# Designing a nanobody against an archaeal TATA-box-binding protein

Our target is the TATA-box-binding protein of a Thermoplasmatales archaeon, from a family that recognizes promoter DNA to help start transcription.

Target sequence: MILLFKVDQGKTFIKGIYILLEGHSMEDVVTENIIVEAKISDEFDLDAIAKELPDAKYNPDEFPGIEIRFPRASTIITKRGDFICSGAKDINEAKELLAKVVDILKEKGFKAKKKVKIGIKNLVISKDVKRWIDVKKLSLDLENVEYNPDKFPGAIYRGENGLIALIFDSGKIVCVGSADKKVLERFLKEVMEKIEGVG

The site is a stretch of beta strands and neighboring loops, where hydrophobic side chains lie among charged ones. Our binder is a nanobody of 119 residues.

Starting sequence: QVQLQESGGGLVQSGGSLRLSCAASRNILSFLVMGWYRQAPGNQRELVASIFTSGTIYYVDSVKGRFTISRDIAENTVYLQMNSLNPEDTAVYYCKGYEFSRGRSADYWGKGTQVTVSS

A model of the two together, with the target as the first chain:
Amino acid sequence: MILLFKVDQGKTFIKGIYILLEGHSMEDVVTENIIVEAKISDEFDLDAIAKELPDAKYNPDEFPGIEIRFPRASTIITKRGDFICSGAKDINEAKELLAKVVDILKEKGFKAKKKVKIGIKNLVISKDVKRWIDVKKLSLDLENVEYNPDKFPGAIYRGENGLIALIFDSGKIVCVGSADKKVLERFLKEVMEKIEGVG
Amino acid sequence: QVQLQESGGGLVQSGGSLRLSCAASRNILSFLVMGWYRQAPGNQRELVASIFTSGTIYYVDSVKGRFTISRDIAENTVYLQMNSLNPEDTAVYYCKGYEFSRGRSADYWGKGTQVTVSS
């Protein structure tokens, strides 16, 4: 809609605003969480692995895998040979943790692979617009926004294709629903435009 | 303040079916894994089925082939379809969300819904 944001500022808008929007969006967007998955073996004998990893968390009656925790992240290995990582700051850290887990497993005599395809399975991004947002007014003015503070402190903006934005009166916006960062960033821009249109 | 609310429990005869729902007050994709657990009288709570954020699913052996876990991201709800029920499935069923972020873990539990299977 806006070309790109500030249509009424034509000549500066075409060049200057485009550059500002791209720089601003890219610099101010934070990756809050990334969940990745890879297949690092055909299968694992979790009971055998747990005996060799006493510091790892394993109770198959309560949790569907062995959890190996790192300072910022949790990694899980499953019976079917999956590696799952939550809490890494980016894909590169997730790759490093995968390599560490594979090295640990190999050192203990278990088969595992490092050269694997790593898929992003969930991505959470956020932006602080650094101003108060009237989330109640937003929910009254927009059909796709729900606000029930007794259940959740933010407004829930529902986009197409499972995209969801959580909007807080503090000015924080959290976007989820796609593993593609570009998709989430475009959605974030859409949400910000809707917030500004309401006032 | 995360809230999980189960529904869909009840009395059903052996061989019957029930569908449980777990409505969440927070985006269900924010959890690393969500799952269904059950507790029969006098027993400890046990895992039944789990769904990871990725969509990867796990079932315990006793329910495999009979129960199906699924979710509706737009409705923010996780489901457990239970078929071919037998009296041993009688329990209170709980929804759980497990989160790990920024070096901290958290468990969120629903209040439970009773499932009773008559012989």
């Amino acid at each position: 809609m806006i070309l790109l944001f500030k249509v009424d500022q034509g000549k500066t808008f075409i060049k200057g605003i485009y550059i500002l929007l791209e720089g601003h969006s890219m610099e101010d967007v934070v990756t809050e969480n990334i969940i990745v998955e890879a297949k690092i073996s055909d299968e694992f004998d979790l009971d055998a692995i747990a005996k060799e990893l006493p510091d790892a968390k394993y109770n198959p009656d309560e949790f569907p895998g062995i959890e190996i925790r790192f300072p910022r992240a949790s990694t899980i290995i499953t019976k079917r040979g999956d590696f799952i990582c939550s809490g890494a700051k980016d894909i590169n850290e997730a790759k490093e943790l995968l390599a560490k887990v594979v090295d640990i497993l190999k050192e203990k005599g278990f088969k595992a692979k490092k050269k694997v395809k790593i898929g992003i399975k969930n991505l959470v991004i956020s932006k602080d617009v650094k101003r108060w947002i009237d989330v109640k007014k937003l929910s009254l003015d927009l059909e796709n926004v729900e606000y029930n503070p007794d259940k959740f402190p933010g407004a829930i903006y529902r986009g197409e294709n499972g995209l969801i934005a959580l909007i807080f009166d503090s000015g924080k916006i959290v976007c989820v629903g796609s593993a593609d960062k570009k998709v989430l960033e475009r959605f974030l821009k859409e949400v910000m435009e809707k917030i500004e249109g309401v006032g | 303040q995360v809230q999980l609310q189960e529904s869909g429990g009840g009395l059903v005869q052996s061989g019957g079916s029930l569908r449980l729902s777990c409505a969440a007050s927070r985006n269900i994709l924010s959890f690393l894994v969500m799952g269904w657990y059950r507790q029969a009288p006098g027993n400890q709570r046990e895992l039944v089925a789990s769904i990871f954020t990725s969509g990867t699913i796990y079932y315990v052996d006793s329910v495999k082939g009979r129960f199906t876990i699924s979710r509706d991201i737009a409705e923010n709800t996780v489901y457990l379809q239970m078929n071919s029920l037998n009296p041993e499935d009688t329990a209170v069923y709980y929804c759980k969300g497990y989160e790990f972020s920024r070096g901290r873990s958290a468990d969120y539990w629903g209040k439970g819904t009773q499932v009773t299977v008559s012989s």

We number each chain sequentially, without an antibody numbering scheme. Every structure here is computed, and each mutation's effect is inferred from a predicted interface rather than measured. Each round starts from the working design, the best so far, and is judged against it.

## Round 1: F52L and I57L

We begin in CDR2. Probably, F52L and I57L leave the binder holding the target less tightly. In the starting design, Phe52 rests on the target's Pro64, Ile76 and Ile84, while the backbone of Ile57 hydrogen-bonds to the target's Arg80. The variant has no reliable pose to inspect. Leucine may cover that hydrophobic patch less well than a ring, but we cannot separate the mutations. We keep the starting design.

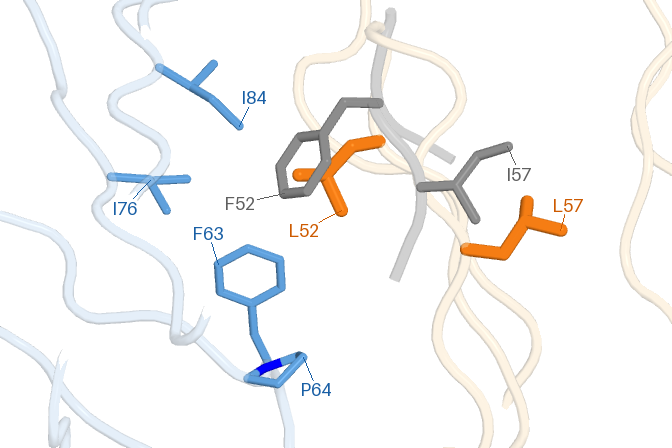
F52L and I57L with the target's Phe63, Pro64, Ile76 and Ile84; in close-ups, old side chains are gray, new ones orange and target residues blue. Dashes in these pictures mark polar contacts in a single prediction; only those that persist from model to model count as bonds in the text.

## Round 2: V33L, T56R and Y58D

The interface after V33L, T56R and Y58D is plausibly more stable. In CDR1, Leu33 keeps valine's contact with the target's Phe63 and also reaches Pro64. In CDR2, Thr56 offered a hydrogen bond to the target's Glu37; arginine forms salt bridges with both Glu37 and Asp82. Asp58 gives up tyrosine's packing on the target's Pro64 and pairs with Arg80.

Matching these charges seems worthwhile, even though the binder's Tyr98 stops packing against the target's Glu67. The credit belongs to the group, and all three enter the working design.

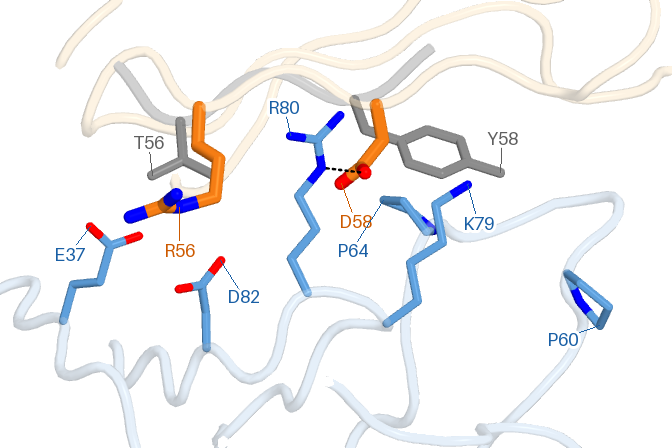
T56R and Y58D with the target's Glu37, Pro64, Arg80 and Asp82.

## Round 3: L33V and F100L

Predicted affinity for the L33V, F100L variant goes down sharply. Leu33 was covering the target's Phe63 and Pro64. Phe100, in CDR3, lay against the target's Arg69, Ala73 and Ser74, its backbone bonded to Ser86. Now the binder cannot be placed with confidence. Since the starting design docked with Val33, suspicion leans toward the lost ring. We keep neither mutation.

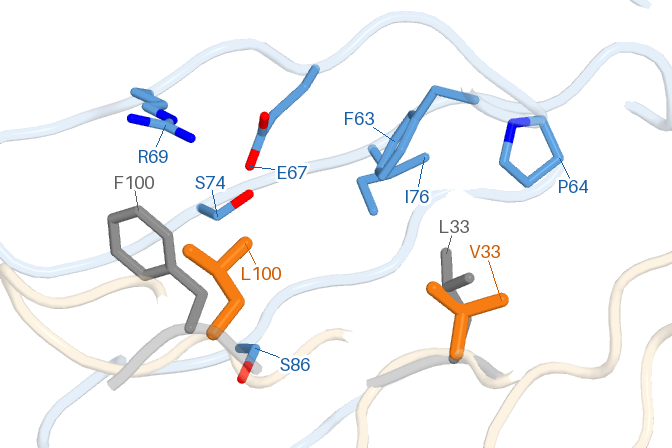
F100L and L33V laid onto the earlier pose, with the target's Phe63, Pro64, Arg69 and Ser74.

## Round 4: L29N and F100M

Binding after L29N and F100M is, tentatively, much reduced. Leu29 in CDR1 had a backbone hydrogen bond to the target's Asn122, which asparagine could in principle preserve. Methionine at 100 is hydrophobic but flexible, and may be a poor substitute for a flat ring. With no trustworthy pose, that remains an inference, and both are dropped.

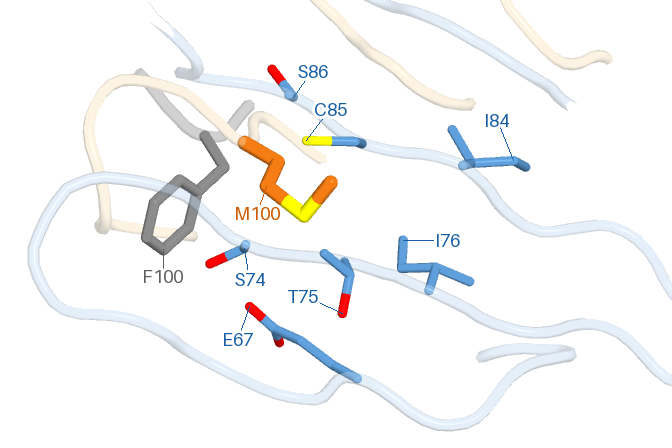
F100M with the target's Glu67, Ser74, Ile76 and Ser86.

## Round 5: S30M and S54T

Here is the computed call for S30M and S54T: binding is up. Ser30 in CDR1 only grazed the target's Asn33, Ile35 and Asn122; methionine instead brushes Val174. In CDR2, Thr54 retains serine's hydrogen bond to the target's Glu37 and its contact with Lys121, and now packs against Glu37 too. The binder's neighboring Thr53 gains a hydrogen bond to the target's Asn122.

Adding a methyl while keeping the hydroxyl may give a snugger fit, though methionine could also contribute. Both are carried forward.

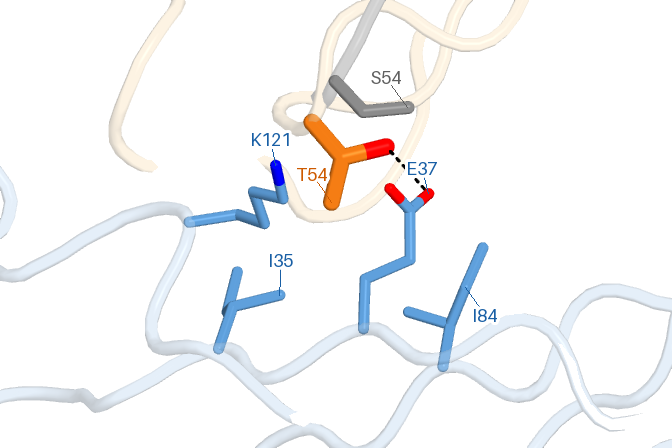
S54T with the target's Ile35, Glu37 and Lys121.

## Round 6: F31I and T53S

The predicted effect of F31I and T53S on binding is positive. Position 31 in CDR1 makes no lasting contact with either side chain. In CDR2, Ser53 loses threonine's packing on the target's Ile35 and Asn122, but keeps the hydrogen bond to Asn122 and adds one from its backbone. Perhaps the smaller residue lets the loop settle closer, although an indirect effect of Ile31 is possible. Both join the working design.

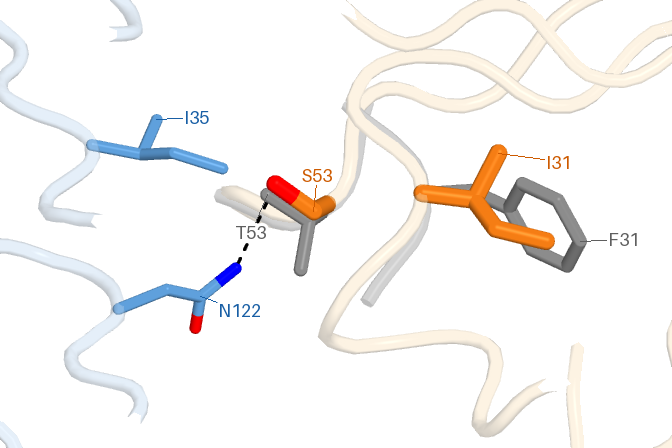
T53S and F31I with the target's Ile35 and Asn122.

## Round 7: R26V and R102L

Probably, R26V and R102L leave the binder gripping the target less tightly. Position 26 in CDR1 only skims the target's Phe152, before and after. Arg102 in CDR3, however, had a salt bridge with the target's Glu32, and leucine finds no steady partner. That missing charge pair is the likelier explanation. The working design stands.

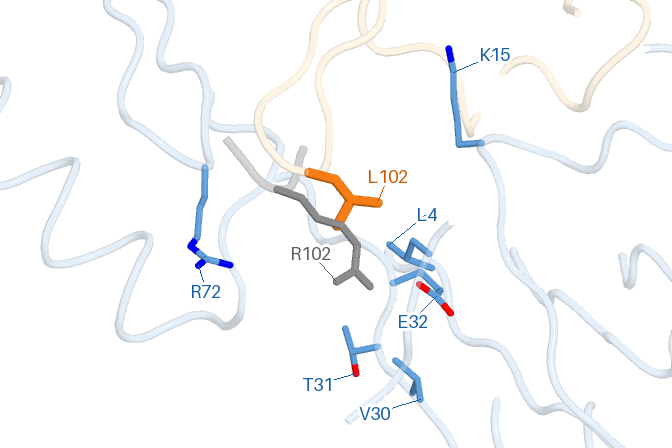
R102L with the target's Val30, Glu32 and Arg72.

## Round 8: F52S and S101Y

The interface after F52S and S101Y is plausibly far less stable. Phe52 by now covers the target's Thr78 as well as Pro64, Ile76 and Ile84, a surface that small, polar serine could hardly fill. In CDR3, Ser101 sat against the target's Asn33, where tyrosine might be crowded. No dependable pose emerges to test either idea, and we discard both.

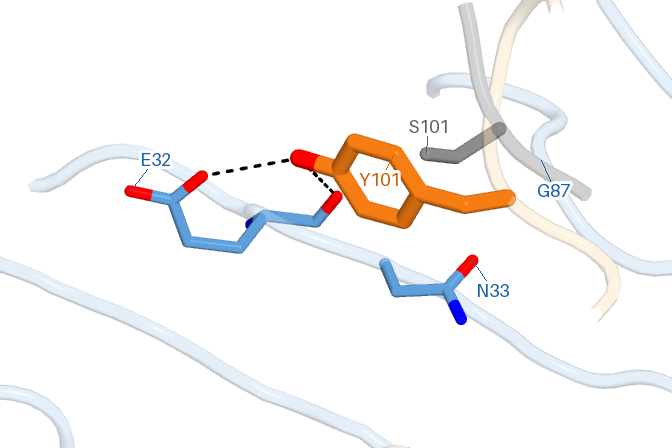
S101Y with the target's Glu32, Asn33 and Gly87.

## Round 9: M30V and Y98K

Predicted affinity for the M30V, Y98K variant falls steeply. In the working design, Met30 now packs against the target's Val124 and Val174. Tyr98 in CDR3 lies on the target's Phe63 and Glu67 and hydrogen-bonds to Glu67 and Arg69. The variant's placement is uncertain, but valine has less reach, and lysine removes the ring while potentially bringing positive charge near Arg69. Neither is kept.

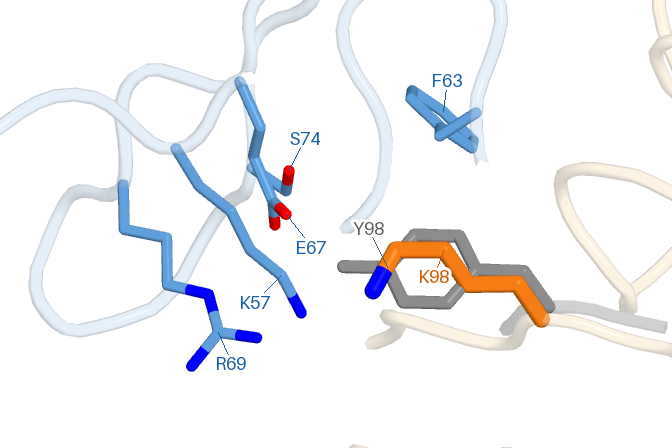
Y98K with the target's Phe63, Glu67 and Arg69.

## Round 10: F52Y, S53R and S105D

Binding after F52Y, S53R and S105D is, tentatively, greatly reduced. The nanobody docks differently. Tyr52 leaves the hydrophobic patch for the target's Asp103, Lys106 and Glu107. Arg53 abandons the target's Asn122 and pairs with Glu107, close to the like charge of Lys108. In CDR3, Asp105 exchanges serine's hydrogen bond to the target's Arg69 for a salt bridge with Lys100.

These new pairs apparently do not make up for the original interface, so we stay with the working design.

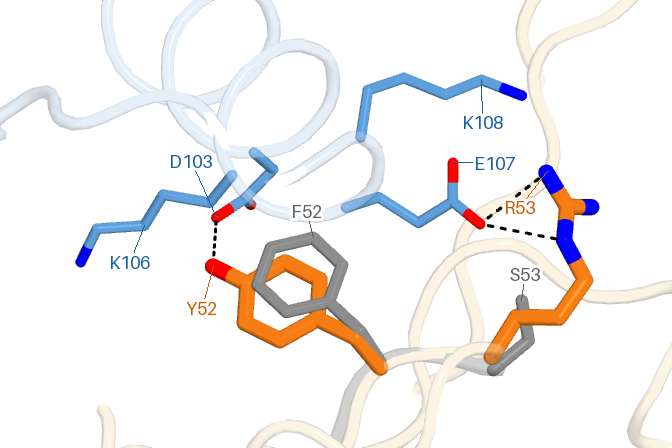
F52Y and S53R, with the old binder laid onto the new pose, beside the target's Asp103, Lys106, Glu107 and Lys108.

## Round 11: F52R and I57T

Here is the computed call for F52R and I57T: binding is down, by a lot. Arg52 forms salt bridges with the target's Glu37 and Asp82, but approaches the positive Arg80 and retains only Ile84 from the hydrophobic patch. Thr57 makes a backbone bond to that Arg80, which isoleucine was by now just grazing.

Meanwhile, the binder's Thr54 loses its hold on the target's Glu37, and Arg56 stops packing on Asp82. The new arginine may be competing for partners already served, and gains elsewhere do not compensate. Both mutations are dropped.

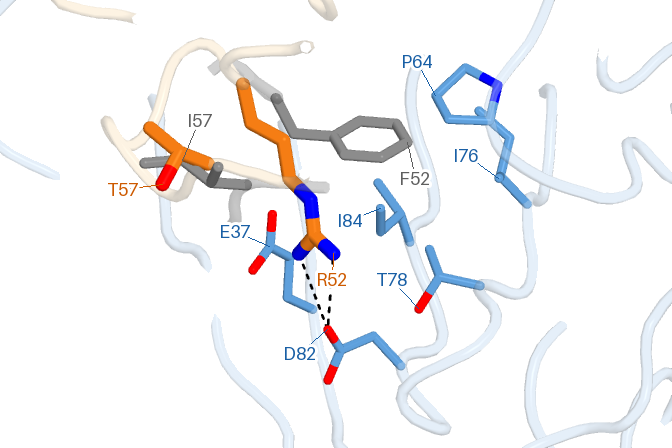
F52R and I57T with the target's Glu37, Pro64, Ile76, Asp82 and Ile84.

## Round 12: D58Y and F100W

The predicted effect of D58Y and F100W on binding is strongly negative. Tyr58 returns to the target's Pro64, sacrificing the salt bridge with Arg80. Trp100 preserves phenylalanine's contacts, adds packing on the target's Ser86 and hydrogen-bonds to the backbone of Arg72. Yet the binder's Ser105 loses its bond to the target's Arg69. The lost charge pair, a bulkier ring disturbing CDR3, or both could be responsible. We take neither forward.

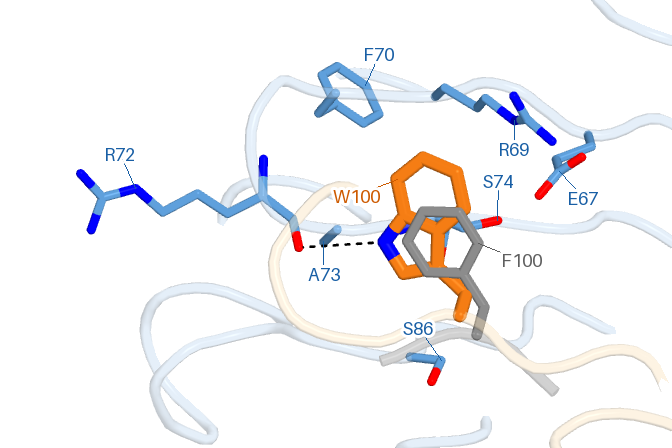
F100W with the target's Arg69, Arg72, Ala73, Ser74 and Ser86.

## Round 13: L32I and F52Y

Probably, L32I and F52Y leave the binder attached much less tightly. In CDR1, Ile32 keeps leucine's contacts with the target's Ile76 and Ser86 but trades Ile35 for Ile84. Tyr52 touches the same residues as phenylalanine did. These contacts do not explain so large a drop; burying a hydroxyl or altering the branching might. The working design is unchanged.

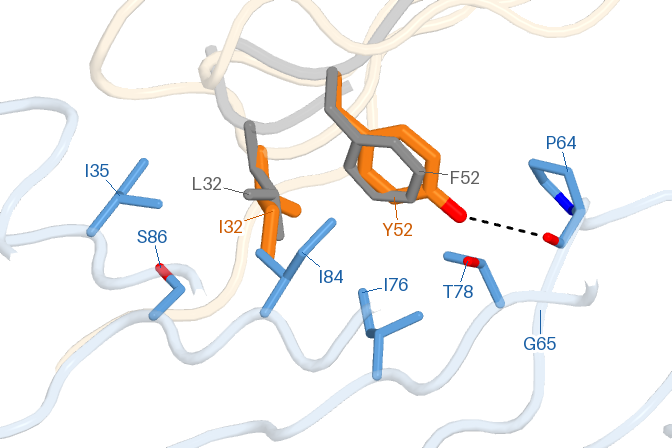
F52Y and L32I with the target's Ile35, Pro64, Ile76 and Ile84.

## Round 14: K96R and S105P

The interface after K96R and S105P, both in CDR3, is plausibly much less stable. Lys96 hardly reached the target's Glu62, whereas arginine hydrogen-bonds to its backbone. Pro105 touches the target's Arg69 but loses serine's hydrogen bond, and the binder's Phe52 slips off the target's Thr78. Proline lacks a hydroxyl and restricts the backbone, so it may reshape the loop. Both are set aside.

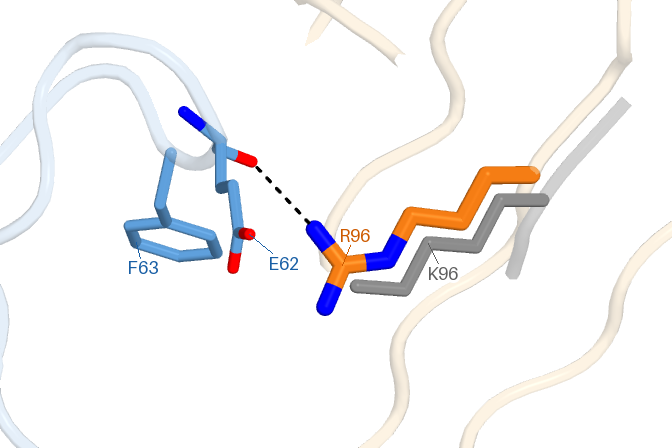
K96R with the target's Glu62 and Phe63.

## Round 15: S53A and Y59R

Predicted affinity for the S53A, Y59R variant stays about the same. In CDR2, Ala53 loses the side-chain hydrogen bond to the target's Asn122 but keeps the backbone one. Arg59 makes a backbone bond to the target's Lys79, which tyrosine scarcely touched. Either the changes offset each other, or small size matters more at 53 than the hydroxyl. With no clear gain, we keep the working design.

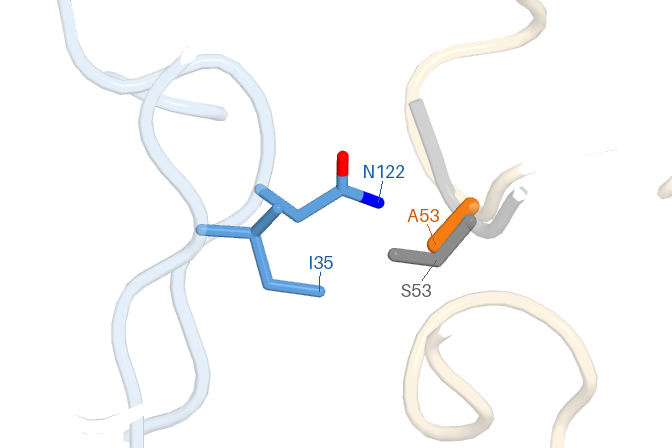
S53A with the target's Ile35 and Asn122.

## What this target wants

The best design comes from round 6 and carries S30M, F31I, V33L, T53S, S54T, T56R and Y58D. Its predicted binding is far better than at the start, and its interface is modelled with confidence.

Final sequence: QVQLQESGGGLVQSGGSLRLSCAASRNILMILLMGWYRQAPGNQRELVASIFSTGRIDYVDSVKGRFTISRDIAENTVYLQMNSLNPEDTAVYYCKGYEFSRGRSADYWGKGTQVTVSS

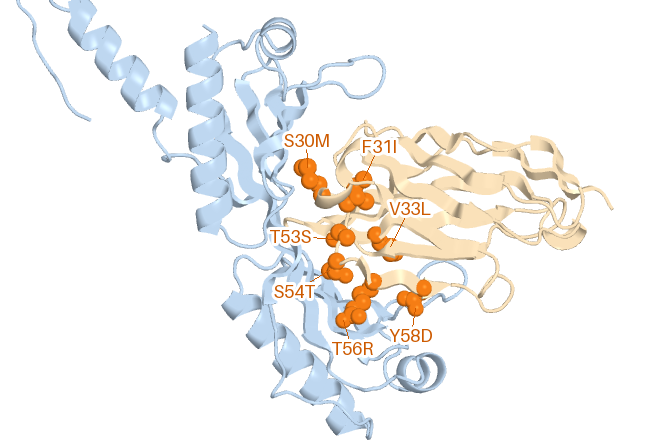
The final complex, with the target pale blue, the binder pale orange and side chains that differ from the start as orange spheres.

Remembering that mutations always came in groups, we can say the predictions favor a hydrophobic, aromatic center. The binder's Phe52 covers the target's Pro64, Ile76, Thr78 and Ile84, while its Tyr98 and Phe100 meet the surface around Arg69. Leucines at 32 and 33 and methionine at 30 extend the packing.

Around that center, they favor complementary charges: Arg56 for the target's Glu37 and Asp82, Asp58 for its Arg80, and Arg102 for its Glu32. They also favor a small residue at 53 beside the target's Asn122, threonine at 54 for its Glu37, and serine at 105 for its Arg69. The binder's framework residues Tyr37 and Leu47 hold the target's loop from Asp61 to Pro64 throughout the start-to-final comparison.

The predictions argue against replacing the central aromatics, even with similar rings, against removing those salt bridges, and against proline at 105. Above all, they discourage trading well-fitted hydrophobic packing for extra polar contacts.